# Mutating an antibody Fv against a Clostridium HNH domain-containing protein

The target is an HNH domain-containing protein from Clostridium.

Target sequence: MPVYRKCTECGNKISLGSLCKCEEEKRRRTYKVYKTKRLQDSQERERQRFYSNKFWLNLSEEVKKDFFGMCLMCWNNELDISSQYTHHIQTTKERFDLRLCKENLVPLCDSCHKQVHKLMDKSHIEKINIQKKLKELSIKFKEEFY

Starting Fv, numbered sequentially along each chain: VH: EVQLQQSGPELVQPGASVKISCKTSGYTFTSYRVHWVKQSHGKSLEWIGGIDPGDGETSYKQSFKDKATLTVDKSSSTAYMELNSLTSEDSAVYYCATETLQYWGQGTLVTVSA VL: DILLTQSPAILSVSPGERVSFSCRASQSVDMLLHWFQQRINGSPRLLIEYAIFRESGIPSRFSGSGSGTDFTLTINSVESEDIADYYCQQRDDSPQTFGSGTKLEIK

In silico complex, binder last:
């Protein structure tokens, strides 16, 4: 006697040992996602090697010192909050050639760093806008103090 | 310096059309969308729509889809909004602004006479 | 459409007082809430972007706070040139929408 099971995607009754068309489509989509993720994982390992690199760590601390140890965004709001991260305005994912360019680097506290990344992940328009604002703030800081 | 200079006031009859210009300078015209905003007397601001000057792609608030038509002329760095079939409810000041509304035109008064 | 409710409709204060403008969104707009000033016969002027980021050239007496659905614009010590209408605006979801505005009057 045939034994049946419920399709995990559409809930339809299917002979045991068979795949529903919905399940086949999910497997195809899952394979595409896995293949894309493997490529992204390789690129991510290269970026992580960069972030642990001695030259980057020294440059990151130099940039923080150039901004008097302050979070640049908090400075714009007239708050003296210590920077915790050196942020790439254009990310290493999009512009790896700018990874050591000081004009592409700004110091941020933890809260502002999280907020900037959230905005950059929201949409292309919001990413470009916050990148422009960070660049403008960096120029304003340097014009005021240097 | 970024500037958006709009065409002057319009006094028009019901049922007519009007085309408002927004000449931009001080930035790369194709880098940002241009948005259009309506403000009726004594009322809040209402987004009409926006246009990407690079490819002419438009988006409209649903209530303005049959009222407004957005175009651009890349050679003159000018955005346009045409309003058709005007009624007294279309009497307002109309603004153009850059994509994140950082820079605004001076506004164009449209008066639809009864 | 996301409704932005501003309160009160009118604020009447003396110079030097601290004032706060309220904007409430009908659903979360995260940080995508922005504040504008409009003086009589003027164009809107961007004051605060992303709830808290004061625009270049805006006096330090202006500040913003909040996230999600409840947002506040504050003028720490009101000056006579601050007489204007104030609007909040969101662009988290299409169509972009504006609040109904709060008029600031100086006694």
């Amino acid at each position: 006697m045939p034994v049946y099971r419920k399709c995990t995607e559409c809930g339809n009754k299917i002979s045991l040992g068979s795949l529903c068309k919905c399940e086949e489509e999910k497997r195809r989509r899952t394979y595409k996602v896995y293949k894309t993720k493997r490529l992204q994982d390789s690129q991510e390992r290269e970026r992580q090697r960069f972030y642990s690199n001695k030259f980057w760590l020294n440059l990151s601390e130099e940039v923080k010192k150039d901004f008097f140890g302050m979070c640049l965004m908090c400075w714009n709001n007239e708050l003296d909050i210590s920077s915790q991260y050196t942020h790439h305005i254009q990310t290493t994912k999009e512009r790896f050639d700018l990874r050591l360019c000081k004009e592409n680097l700004v110091p941020l506290c933890d809260s502002c760093h999280k907020q900037v990344h959230k905005l950059m992940d929201k949409s292309h328009i919001e990413k470009i806008n916050i990148q422009k604002k960070l660049k403008e703030l960096s120029i304003k800081f340097k014009e005021e103090f240097y | 310096e970024v500037q958006l200079q709009q065409s002057g006031p319009e006094l028009v009859q019901p049922g007519a059309s009007v085309k408002i210009s927004c000449k931009t300078s001080g930035y790369t015209f194709t880098s940002y969308r241009v948005h259009w905003v309506k403000q009726s007397h004594g009322k809040s601001l209402e987004w009409i729509g926006g246009i990407d000057p690079g490819d002419g792609e438009t988006s409209y608030k649903q209530s303005f889809k049959d009222k407004a038509t957005l175009t651009v002329d890349k050679s003159s760095s000018t955005a346009y909004m045409e309003l058709n079939s005007l009624t007294s409810e279309d009497s307002a000041v109309y603004y153009c602004a850059t994509e994140t509304l950082q820079y605004w035109g001076q506004g164009t008064l449209v008066t639809v006479s009864a | 459409d996301i409704l932005l409710t501003q309160s009160p409709a009118i604020l009447s204060v003396s110079p030097g007082e601290r004032v706060s403008f309220s904007c409430r969104a009908s659903q979360s707009v995260d940080m995508l809430l922005h504040w504008f000033q409009q003086r009589i016969n003027g164009s809107p002027r961007l004051l605060i972007e992303y709830a808290i980021f004061r625009e270049s050239g805006i006096p330090s007496r202006f500040s913003g706070s909040g996230s999600g659905t409840d947002f506040t614009l504050t003028i720490n010590s009101v000056e006579s040139e601050d007489i204007a209408d104030y609007y909040c605006q969101q662009r988290d979801d299409s169509p972009q929408t504006f609040g109904s505005g709060t008029k600031l009057e100086i006694k």

All structures and binding effects here are computed rather than measured, so they may be mistaken.

## Heavy Q102E

Q: What does heavy Q102E do in CDR-H3?

A: Predicted affinity is about unchanged. Heavy Gln102 hydrogen-bonds to target Lys132, and glutamate turns that contact into a salt bridge without an evident net gain. The starting design remains the template, the best design so far, on which the next variant is built.

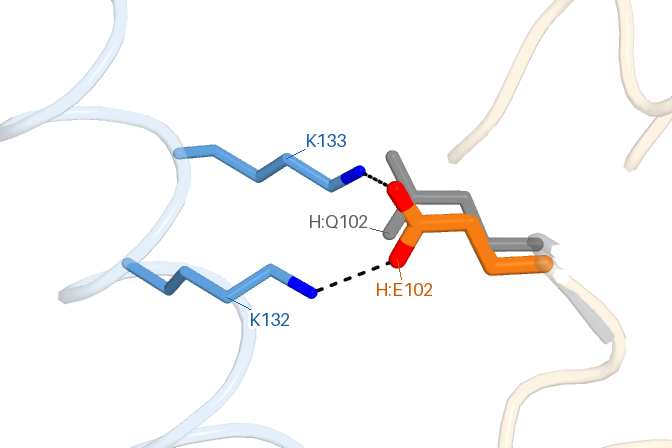
Heavy Q102E beside target Lys132 and Lys133, with the old side chain gray, the new one orange and target residues blue. These views use one predicted model apiece and draw its polar contacts as dashes; the description keeps to bonds found in a majority of the models.

## Light R54P/E55V

Q: How does light R54P/E55V fare in CDR-L2?

A: Predicted binding is much weaker. Light Arg54 hydrogen-bonds to target Asn76 and pairs with target Glu78, while light Glu55 forms a salt bridge with target Lys133. The variant cannot be placed reliably, but it lacks both charges and proline restricts the backbone, so either mutation could be responsible.

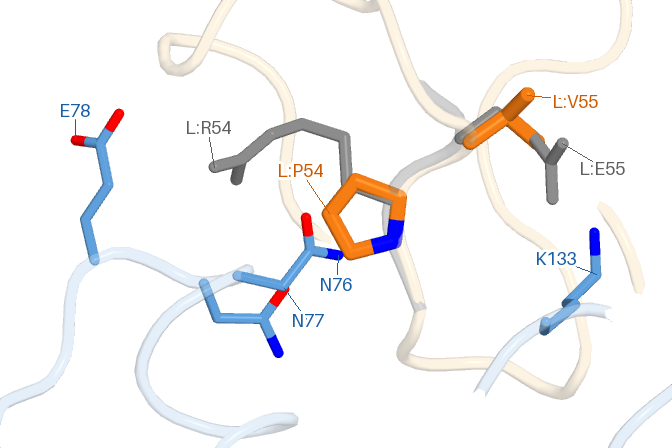
Light R54P/E55V with target Asn76, Asn77, Glu78 and Lys133.

## Heavy Y32K/light R91L

Q: What happens with heavy Y32K/light R91L, in CDR-H1 and CDR-L3?

A: The calculation strongly disfavors the pair. Heavy Tyr32 only grazes target Lys132, whereas light Arg91 makes a salt bridge with target Glu126. The new contacts are uncertain. Leucine cannot keep that bridge, and the added lysine may be repelled by target Lys132.

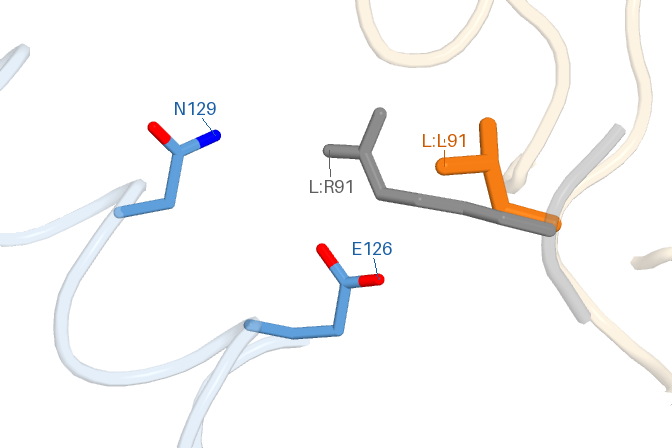
Light R91L with target Glu126 and Asn129.

## Light Y50I/I52S

Q: What is the effect of light Y50I/I52S in CDR-L2?

A: Predicted affinity falls. Light Tyr50 lies against target Leu119, Glu126 and Asn129, hydrogen-bonding to the last two, and the backbone of light Ile52 bonds to target Asn77. Both replacements are smaller, and isoleucine has no hydroxyl. Lost packing or hydrogen bonding is plausible, though no dependable structure confirms it.

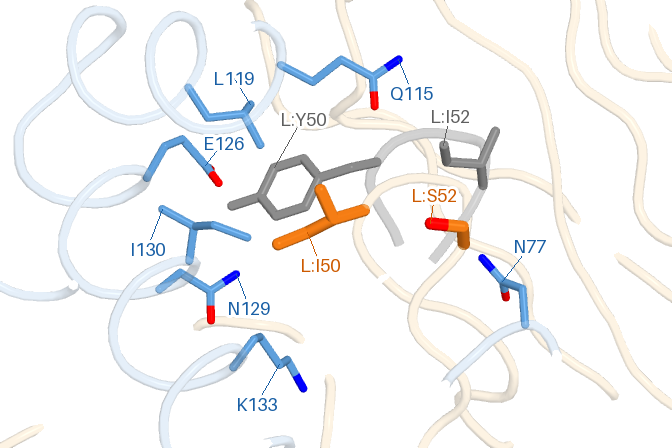
Light Y50I/I52S with target Asn77, Leu119, Glu126 and Asn129.

## Heavy E99V/light E49D

Q: How does heavy E99V/light E49D, in CDR-H3 and the light framework, compare with the template?

A: The predicted effect is strongly negative. Heavy Glu99 rests on target Ile125, and light Glu49 hydrogen-bonds to target Asn129 and forms a salt bridge with target Lys133. Aspartate keeps the charge but may not reach these partners, while branched valine may fit poorly. With the variant's placement unresolved, both ideas are tentative.

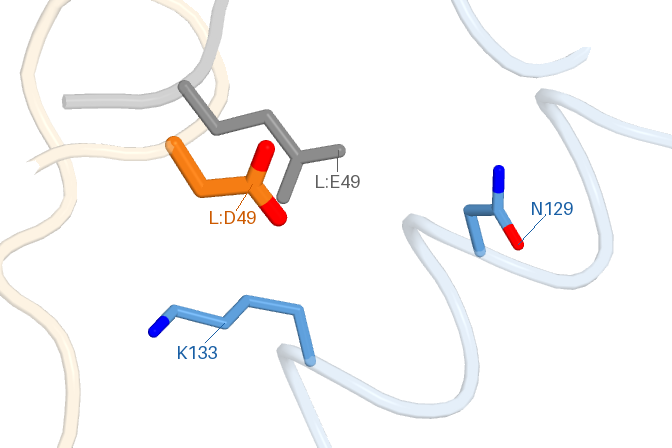
Light E49D with target Asn129 and Lys133.

## Light D30S/Y50F

Q: What follows from light D30S/Y50F, in CDR-L1 and CDR-L2?

A: Predicted affinity falls sharply. Serine lacks the charge that pairs light Asp30 with target Lys118. Phenylalanine keeps the ring of light Tyr50 but has no hydroxyl to offer target Glu126 and Asn129. No trustworthy complex emerges, and the cost could come from either loss.

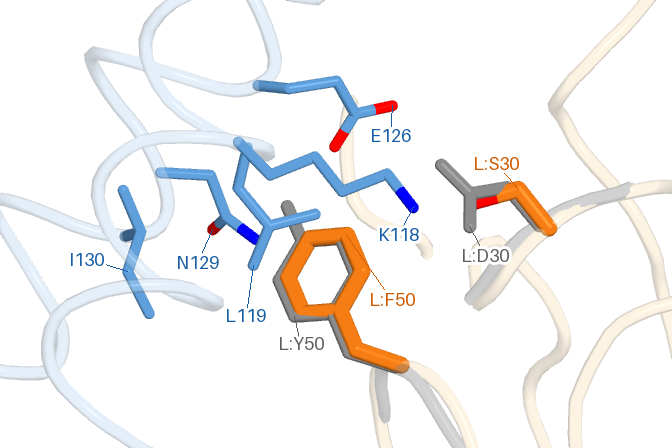
Light D30S/Y50F with target Lys118, Leu119, Glu126 and Asn129.

## Light E49N

Q: What does the framework mutation light E49N do?

A: It makes predicted binding far weaker. Asparagine is shorter than light Glu49 and neutral, so it cannot keep the salt bridge to target Lys133, a likely cost in this template. The model is too uncertain to show whether the hydrogen bond to target Asn129 survives.

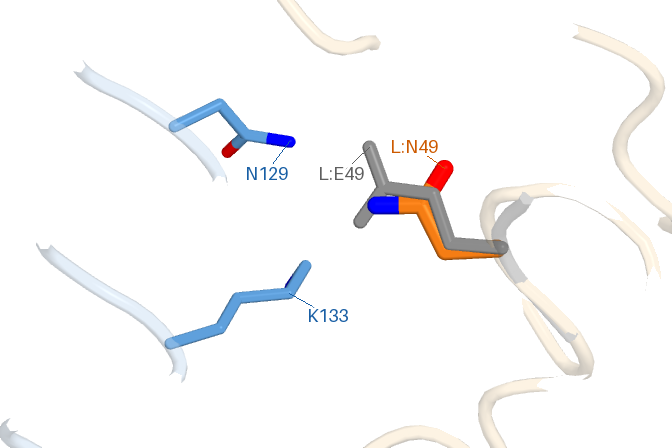
Light E49N with target Asn129 and Lys133.

## Light E49N/Y50L

Q: How does light E49N/Y50L fare, where the framework meets CDR-L2?

A: Predicted affinity rises, and this variant becomes the template. Light Asn49 gives up the salt bridge but still touches target Lys133 and hydrogen-bonds to target Asn129. Light Leu50 loses tyrosine's hydrogen bonds and its contact with target Glu126, settling against target Leu119, Asn129 and now Ile130.

Nearby, light Met31 gains contact with target Met73, and light Ile52 shifts its backbone hydrogen bond from target Asn77 to Asn76 while packing against Asn77. Light Asp30 loses its packing with target Lys118, and light Arg54 its bond to the backbone of target Asn76.

Since light E49N alone is strongly disfavored, leucine evidently changes the setting, perhaps by allowing a better hydrophobic fit. Light Y50L is not tested alone, so whether asparagine helps or is merely tolerated is unknown.

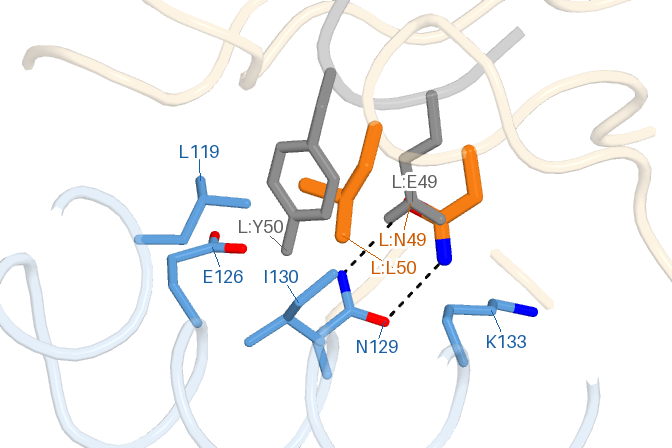
Light E49N/Y50L with target Leu119, Glu126, Asn129, Ile130 and Lys133.

## Heavy D52N

Q: What comes of heavy D52N in CDR-H2?

A: The calculation favors it, and it joins the template. The mutation removes a negative charge while keeping nearly the same shape. Neither residue touches the target consistently, so the contacts do not explain the gain.

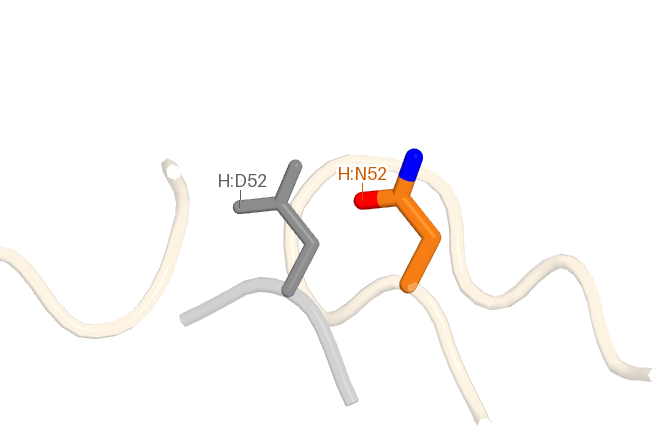
Heavy D52N, with no target residue close enough to be drawn.

## Light I52T/F53W

Q: How does CDR-L2 respond to light I52T/F53W?

A: Predicted binding is much weaker. Light Ile52 packs against target Met73 and Asn77, and light Phe53 sits among target Met73, Ile130, Lys133 and Leu137. The variant has no well-defined binding position. Threonine may be too small or polar for this largely hydrophobic patch, or tryptophan too bulky.

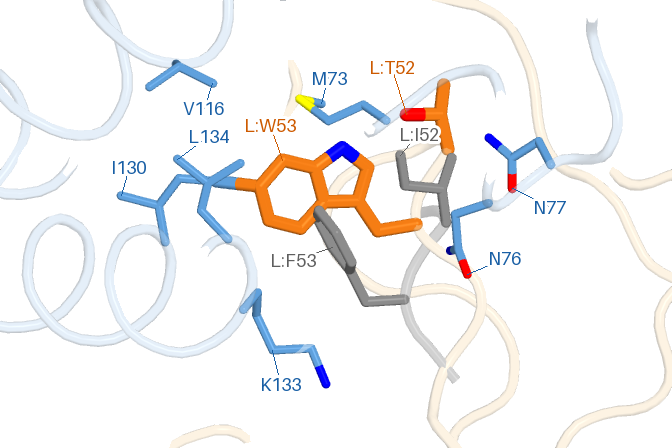
Light I52T/F53W with target Met73, Asn76, Asn77, Ile130 and Lys133.

## Light I52A

Q: What happens with light I52A in the same loop?

A: Predicted affinity falls steeply. Alanine could in principle keep the backbone hydrogen bond to target Asn76, but it lacks the bulk that light Ile52 lays against target Met73 and Asn77. This suggests the side chain itself matters, although the new contacts cannot be established.

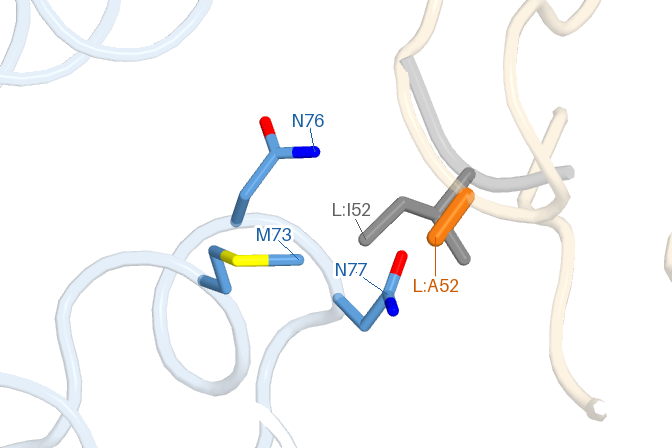
Light I52A with target Met73, Asn76 and Asn77.

## Heavy Q102E/light R54Q

Q: What does heavy Q102E/light R54Q do, in CDR-H3 and CDR-L2?

A: The predicted effect is positive, and both mutations enter the template. Beforehand, heavy Gln102 no longer has a steady partner, and light Arg54 lies near the like charge of target Lys140. Afterward, heavy Glu102 forms a salt bridge with target Lys132, and light Gln54 hydrogen-bonds to target Lys140.

Relieved repulsion and the new charge pair may both help. Heavy Q102E alone makes little difference in the starting design, but the template has changed since, so neither mutation can take sole credit.

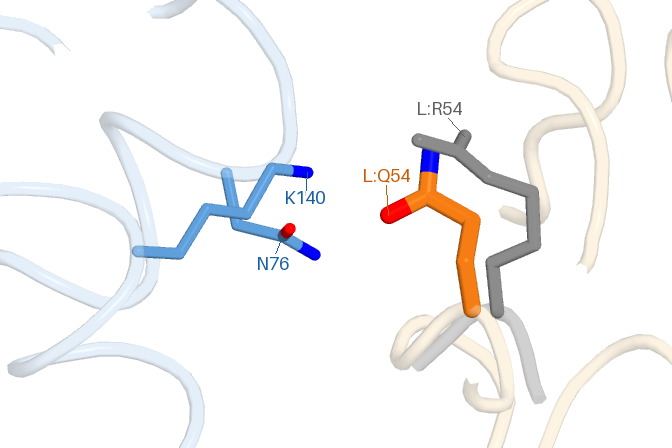
Light R54Q with target Asn76 and Lys140.

## Light R91E

Q: What is the effect of light R91E in CDR-L3?

A: It is heavily disfavored by the calculation. Light Arg91 pairs with target Glu126, and reversing its charge probably replaces attraction with repulsion, though the variant's placement is unclear. The earlier variant containing light R91L is also consistent with a need for this salt bridge.

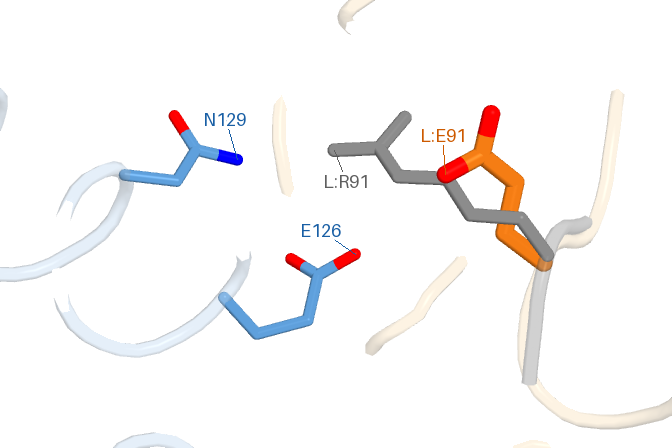
Light R91E with target Glu126 and Asn129.

## Heavy E99D

Q: How does heavy E99D fare in CDR-H3?

A: Predicted binding holds about level, and the template keeps its glutamate. Both side chains rest against target Ile125, so this contact appears to tolerate an acid one carbon shorter.

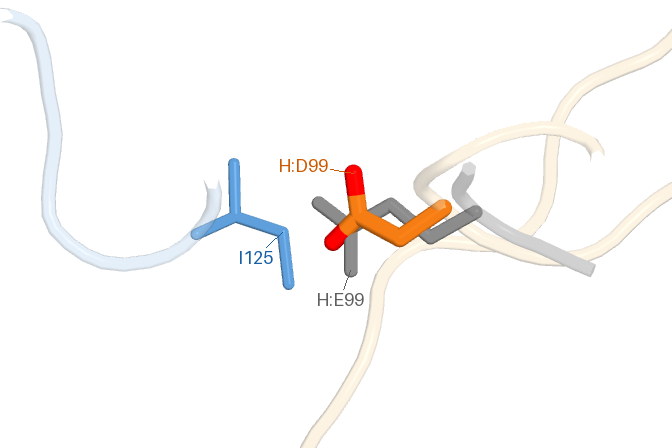
Heavy E99D with target Ile125.

## Light F53E/D92Y

Q: What follows from light F53E/D92Y, in CDR-L2 and CDR-L3?

A: Predicted affinity falls far below the template's. Light Phe53 contacts target Met73, Ile130, Lys133 and Leu137, while light Asp92 holds target Lys122 through a salt bridge and a backbone hydrogen bond. The variant yields no reliable arrangement. A charge in the mostly nonpolar patch, the lost bridge, or both could be the cause.

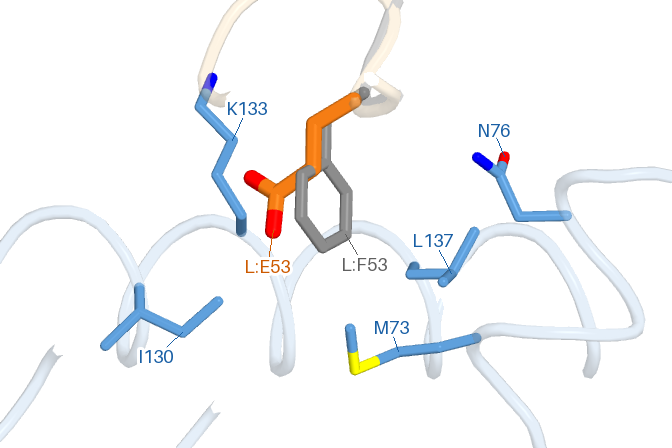
Light F53E with target Met73, Ile130, Lys133 and Leu137.

## Heavy D52N/Q102E with light E49N/Y50L/R54Q

The best design overall carries these five mutations. Its predicted binding is much stronger than the starting design's, and its interface is modelled with moderate confidence.

Final sequence: VH: EVQLQQSGPELVQPGASVKISCKTSGYTFTSYRVHWVKQSHGKSLEWIGGINPGDGETSYKQSFKDKATLTVDKSSSTAYMELNSLTSEDSAVYYCATETLEYWGQGTLVTVSA VL: DILLTQSPAILSVSPGERVSFSCRASQSVDMLLHWFQQRINGSPRLLINLAIFQESGIPSRFSGSGSGTDFTLTINSVESEDIADYYCQQRDDSPQTFGSGTKLEIK

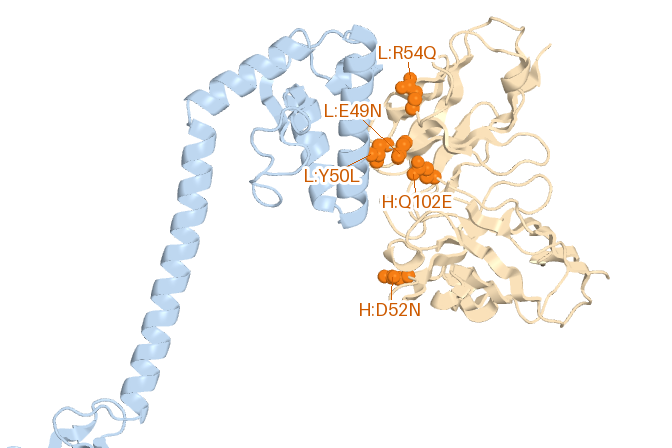
The whole final complex, with the target pale blue, the binder pale orange and side chains that differ from the start as orange spheres.

## What this target wants from a binder

The predictions favor a hydrophobic center supplied mainly by the light chain. Light Leu50, Ile52 and Phe53, helped by light Met31 and Leu32, cover a helical surface that includes target Met73, Asn77, Leu119, Ile130 and Leu137. Light Leu50 is favored together with light Asn49, which hydrogen-bonds to target Asn129. Heavy Tyr32, Glu99 and Thr100 meet target Ile125, and either acid serves at heavy position 99.

Around this center, the favored design matches the target's charges. Light Asp30, light Asp92, heavy Glu102 and light Glu55 pair with target Lys118, Lys122, Lys132 and Lys133, respectively. Positive light Arg91 meets target Glu126, the pairing best supported by a single mutation, and neutral, polar light Gln54 suits target Lys140. Heavy Asn52 is favored without any steady contact.

The calculations argue against reversing the charge of light Arg91, shrinking light Ile52, or introducing light Asn49 while light Tyr50 remains. On the less direct evidence of paired mutations, they also discourage enlarging or charging light Phe53, placing proline at light position 54, and removing the acids at light positions 30, 55 and 92.